Editing a nanobody against arginine–tRNA ligase

The target was arginine–tRNA ligase from Gammaproteobacteria.

Target sequence, possibly a single domain: MKEKNPEVAEVELRSIAKAVGISAVKYADLSKHRASDYSFNFDQMLSFEGNTAPYLLYAYTRVAGVFRKLGTPFDASKGQIVLAAPQEQELAARLAQFTETLNNVAEKGTPHVLCAYLYDLAGLFSSFYENCPILGAENPDQQQSRLRLAALTGRTLKQGLDLLGLETLERM

Starting nanobody: QVQLVESGGGLVQPGRSLRLSCAASGYISSDDAMAWYRQAPGKQRELVASIIFGDVTLYADSVKGRFTISRDNGKNTVYLQMNSLKPEDTAVYYCNVKAPTYWGQGTQVTVSS

All structures and binding effects described here were computed, not measured.

Round 1 changed the binder's alanine 99 to valine in CDR3, where it grazed the target's Thr99, Glu100 and Asn103. The variant ranked far worse than the starting design, which remained the baseline. It could not be placed reliably on the target, perhaps because a branched side chain crowded that helix.

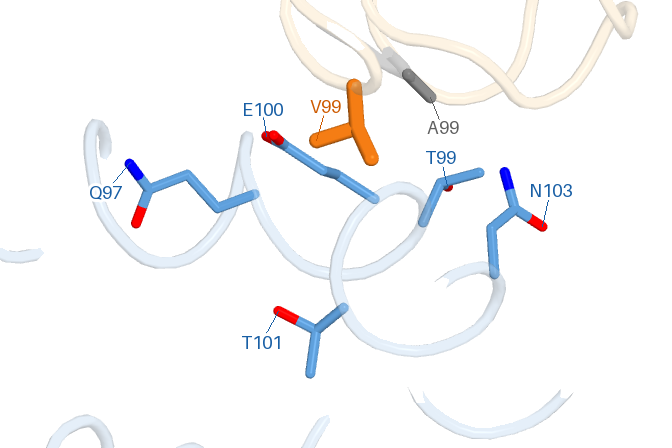
Alanine 99 to valine, overlaid on the baseline pose near target Thr99, Glu100 and Asn103, with the old side chain gray, the new one orange and target residues blue. In every panel, a dashed line is a polar contact in that particular model; the discussion ignores those that don't recur across predictions.

Round 2 took aspartate 55 to isoleucine in CDR2. The aspartate had lightly touched the target's Ser77 and Lys78. This ranked far worse, and no dependable complex emerged. Replacing an acid with a hydrocarbon may have suited that polar, positively charged spot poorly.

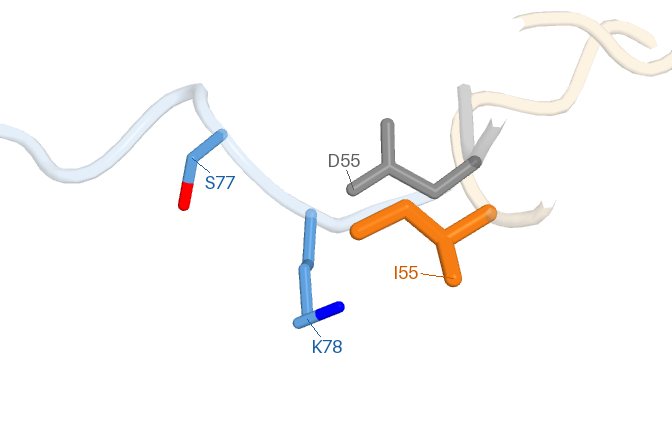
Aspartate 55 to isoleucine, overlaid beside target Ser77 and Lys78.

Round 3 combined tyrosine 59 to arginine in CDR2 with threonine 101 to valine in CDR3. Tyr59 lay against the target's Gln80 and formed backbone hydrogen bonds with its strand residues Ile81 and Leu83, while Thr101 brushed target Glu100. The pair ranked far worse and left the pose uncertain. The added charge or the lost hydroxyls could have been responsible.

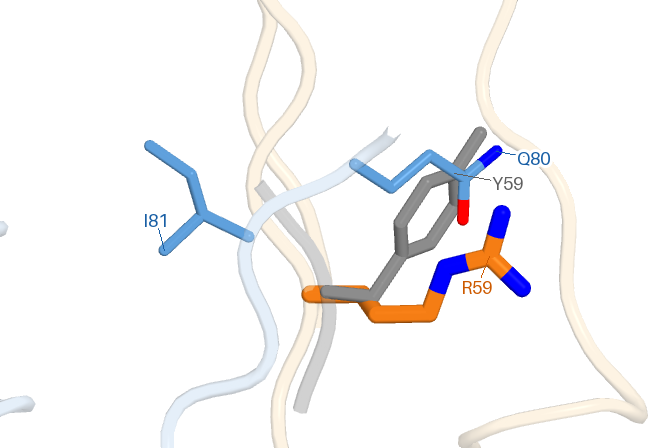
Tyrosine 59 to arginine, with target Gln80 and Ile81.

Round 4 changed phenylalanine 53 to methionine in CDR2 and lysine 98 to arginine in CDR3. The ring rested on the target's Phe98 and Leu152, and the lysine just reached its Ala96 and Glu100. The design ranked far worse, with no trustworthy placement. Flexible methionine may have filled that hydrophobic patch less well, though neither edit was tested alone.

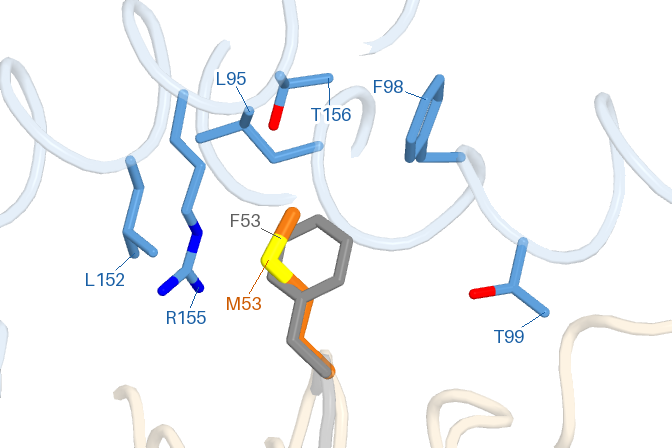
Phenylalanine 53 to methionine, with target Leu95, Phe98 and Leu152.

Round 5 changed tyrosine 59 to leucine, at the position that lay on target Gln80 and paired with Ile81 and Leu83. It ranked far better and became the baseline. Leucine kept the same packing and backbone bonds, so the contacts did not explain the gain. Possibly a smaller, nonpolar side chain sat more easily beside the paired strands.

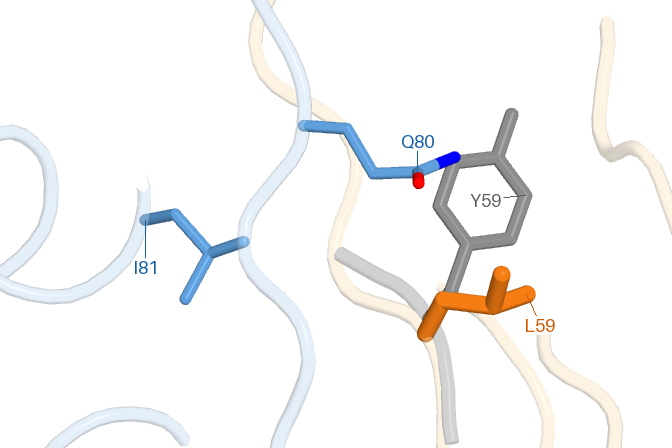
Tyrosine 59 to leucine, with target Gln80 and Ile81.

Round 6 paired threonine 57 to tyrosine in CDR2 with threonine 101 to asparagine. In the new baseline, Thr57 shared backbone hydrogen bonds with the target's Gly79 and Ile81, and Thr101 hydrogen-bonded to its Glu100. A far worse ranking followed, without a credible pose. Either set of bonds might have been disturbed.

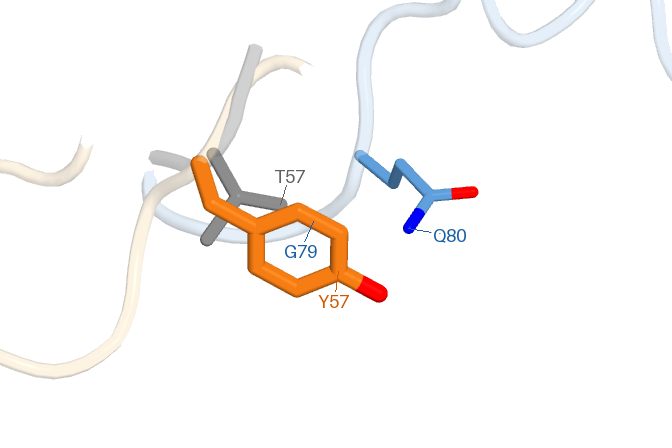
Threonine 57 to tyrosine, overlaid beside target Gly79 and Gln80.

Round 7 tried threonine 57 to tyrosine alone, again replacing the residue bonded to target Gly79 and Ile81. It too ranked far worse and could not be placed reliably, so this edit was enough to cause such a drop. The large ring probably fitted badly where the two backbones met.

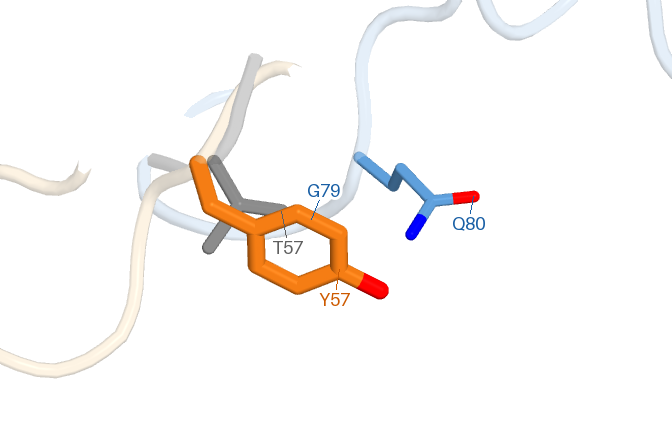
Threonine 57 to tyrosine as a single edit, overlaid near target Gly79 and Gln80.

Round 8 changed threonine 57 to proline and returned leucine 59 to tyrosine. Between them, the old residues bonded to the target backbone at Gly79, Ile81 and Leu83. The result ranked far worse, its pose unresolved. Proline has no amide hydrogen to donate and may have broken the strand pairing, but the variant also gave up the favorable leucine.

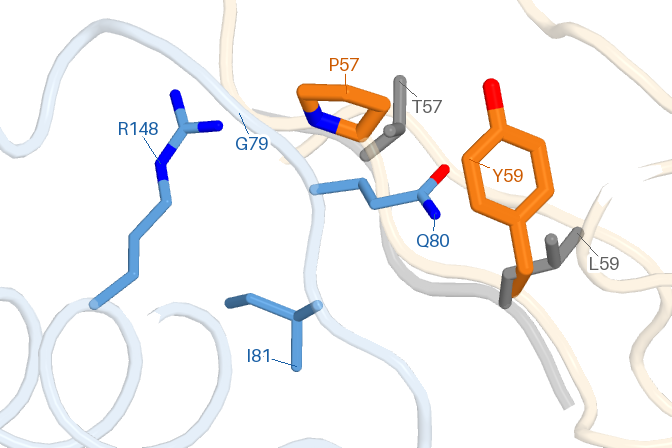
Threonine 57 to proline and leucine 59 to tyrosine, with target Gly79, Gln80 and Ile81.

Round 9 took phenylalanine 53 to arginine and leucine 58 to valine, both in CDR2. Phe53 covered the target's Phe98 and Leu152, while Leu58 nestled against its Ile81, Leu83 and Ala92. Together the edits ranked far worse and gave no convincing complex. A charge on one hydrophobic patch and a shorter reach into another were both plausible causes.

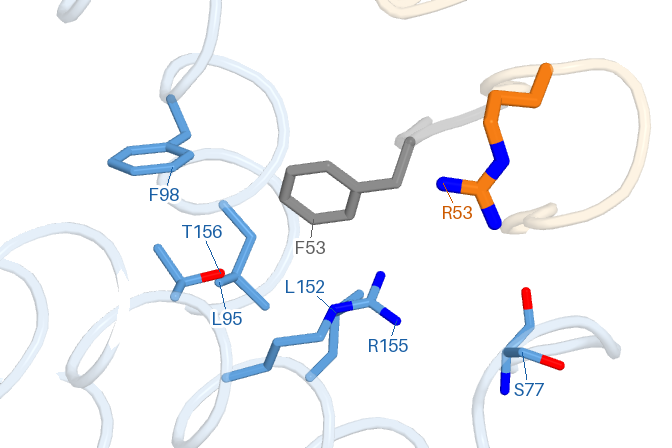
Phenylalanine 53 to arginine, overlaid near target Phe98, Leu152 and Arg155.

Round 10 combined threonine 57 to valine with proline 100 to serine in CDR3. The threonine paired with target Gly79 and Ile81, and the proline skimmed target Glu100. This design ranked better, and both edits entered the baseline. Val57 kept the Ile81 bond, lost the one to Gly79 and leaned on target Gln80, while Ser100 grazed target Gln97.

Elsewhere, binder Ile52 gained packing with target Leu95, and binder Lys98 with target Glu100, although binder Asp32 also drew near that like-charged glutamate. The binder's Asp55, Val56 and Leu59 lost their packing against target Lys78, Ile81 and Gln80, respectively. Valine may have suited the strand because it kept threonine's compact, branched shape, and serine may have loosened CDR3, but neither could be credited alone.

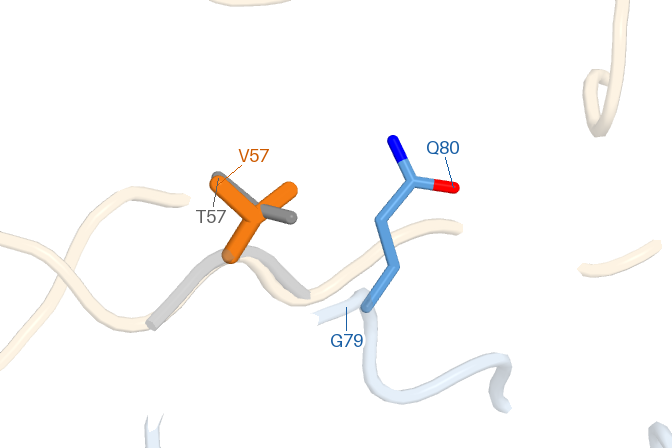
Threonine 57 to valine, with target Gly79 and Gln80.

Round 11 changed phenylalanine 53 to glutamate, removing the ring from target Phe98 and Leu152. The edit ranked far worse, and no reliable pose was found. A carboxylate is costly to bury among nonpolar side chains, which was the likely problem.

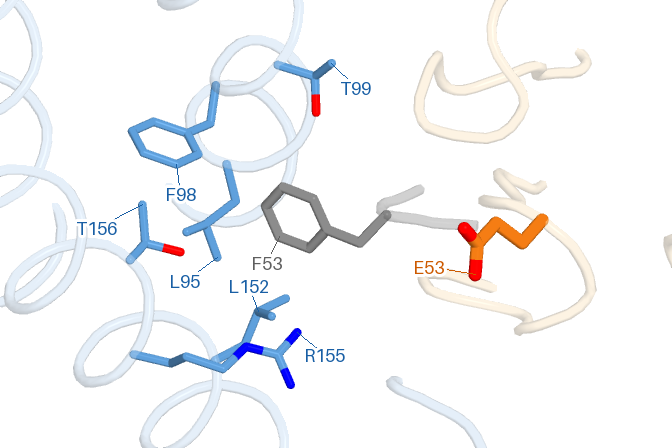
Phenylalanine 53 to glutamate, overlaid near target Leu95, Phe98 and Leu152.

Round 12 changed valine 56 to isoleucine in CDR2, where valine sat against target Leu152. The ranking hardly moved, and the baseline kept valine. Isoleucine made only glancing contact with the target's Ala76, Ile81 and Leu152, suggesting that the extra carbon found nothing useful to fill.

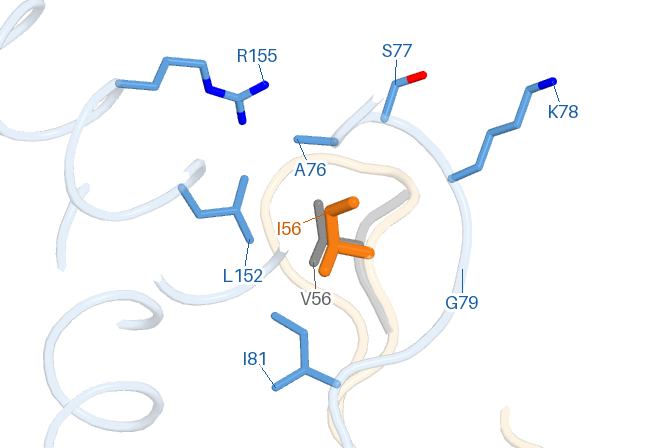
Valine 56 to isoleucine, with target Ala76, Ile81 and Leu152.

Round 13 paired leucine 59 to asparagine with serine 100 to tyrosine. Leu59 held the backbone bonds to target Ile81 and Leu83, and Ser100 brushed target Gln97. The variant ranked far worse. Asn59 kept those bonds and added a hydrogen bond to target Gln80, Tyr100 skimmed target Ala93 and Gln97, and binder Leu58 lost its packing with target Ala92. That loss may have outweighed the new bond, though either edit could have caused it.

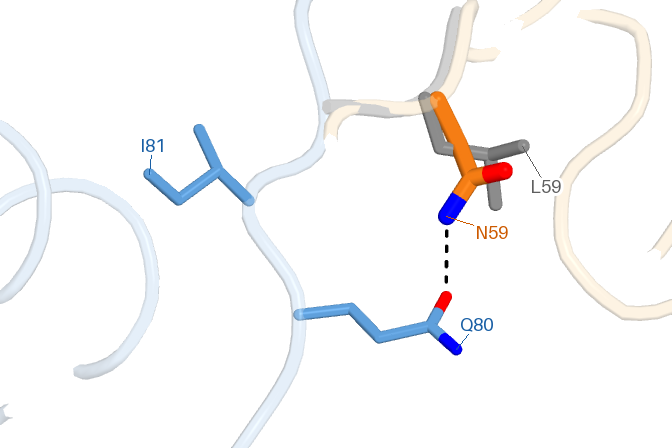
Leucine 59 to asparagine, with target Gln80 and Ile81.

Round 14 changed leucine 58 to arginine, replacing a side chain tucked against target Ile81 and Ala92. It ranked far worse. The binder was modelled in a different pose, with Arg58 bonding to the backbone of target Leu70 and resting on Gly71. The original hydrophobic niche probably could not accommodate a long, charged residue.

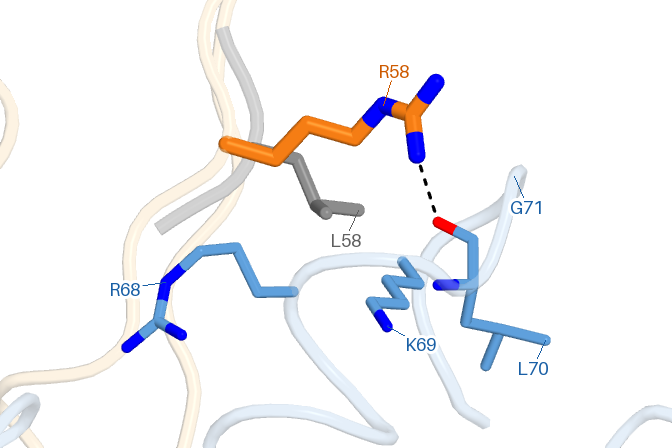
Leucine 58 to arginine near target Leu70 and Gly71, with the earlier binder overlaid on the variant's pose.

Round 15 took threonine 101 to lysine, at a position by then only just in contact with target Glu100. The two designs ranked about level, so threonine stayed. Lysine lay against Glu100 and formed a salt bridge with it. The cost of shedding water and ordering a flexible side chain may have cancelled the attraction.

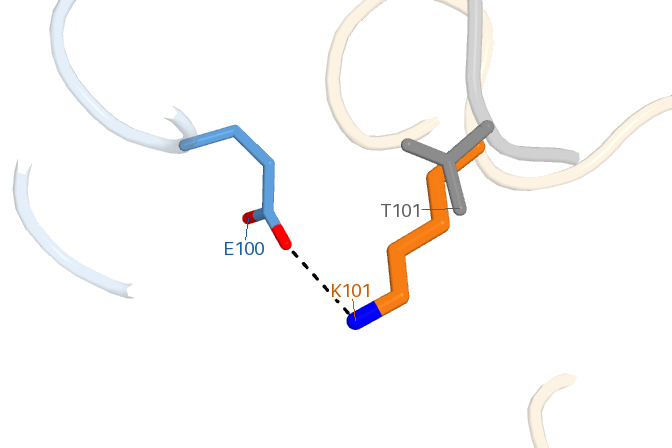
Threonine 101 to lysine, with target Glu100.

Round 16 changed phenylalanine 53 to isoleucine and leucine 58 to phenylalanine. Phe53 had rested on target Phe98 and Leu152, and Leu58 on target Ile81 and Ala92. The combination ranked far worse and could not be positioned with confidence. Both replacements were hydrophobic, so shape probably mattered at one or both sites.

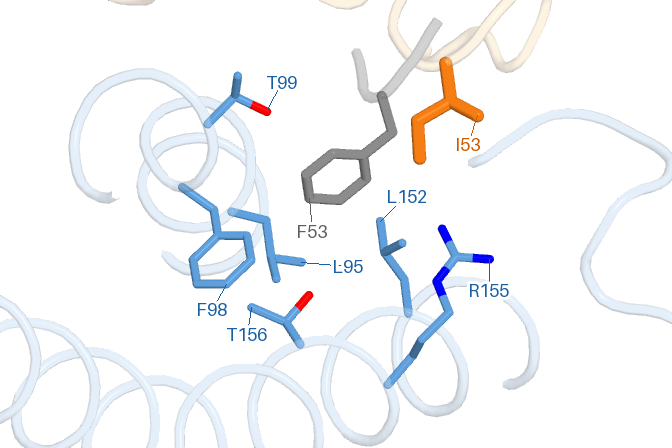
Phenylalanine 53 to isoleucine, overlaid near target Phe98 and Leu152.

The best design came from round 10 and carried threonine 57 to valine, tyrosine 59 to leucine and proline 100 to serine. It ranked far better than the start, and its interface was predicted with confidence.

Final nanobody: QVQLVESGGGLVQPGRSLRLSCAASGYISSDDAMAWYRQAPGKQRELVASIIFGDVVLLADSVKGRFTISRDNGKNTVYLQMNSLKPEDTAVYYCNVKASTYWGQGTQVTVSS

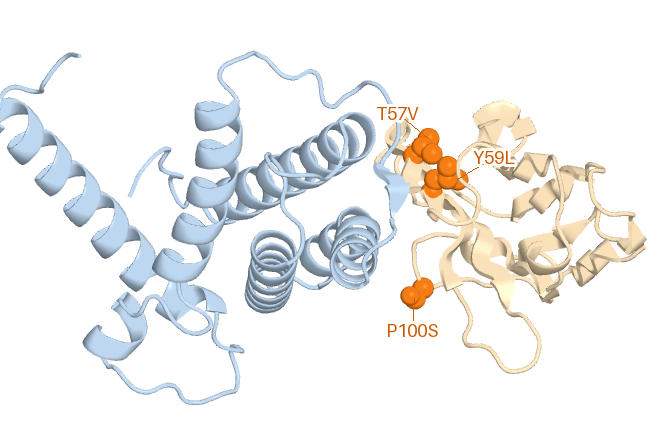
The final complex, with the target pale blue, the binder pale orange and the edited side chains as orange spheres.

Against this target, the predictions favored a binder whose backbone paired with the strand at Ile81 and Leu83, through CDR2 positions 57 and 59 and framework Asp61. They preferred a compact, branched residue at 57 and leucine at 59, the only gain traced to a single edit. Hydrophobic packing supported that pairing: Phe53 on target Phe98 and Leu152, Leu58 on target Ile81 and Ala92, Ile52 on target Leu95 and Ala96, and valine or isoleucine at 56. In CDR3, the favored design had small residues at 99 and 100.

Single edits argued against glutamate at binder position 53, isoleucine at 55, tyrosine at 57, arginine at 58 and valine at 99. Every design that replaced Phe53 or Leu58 ranked far worse, although most carried a second edit. Neither design whose edited residue added a polar contact to target Gln80 or Glu100 ranked better, so the predictions favored preserving the strand pairing and the close hydrophobic fit around it.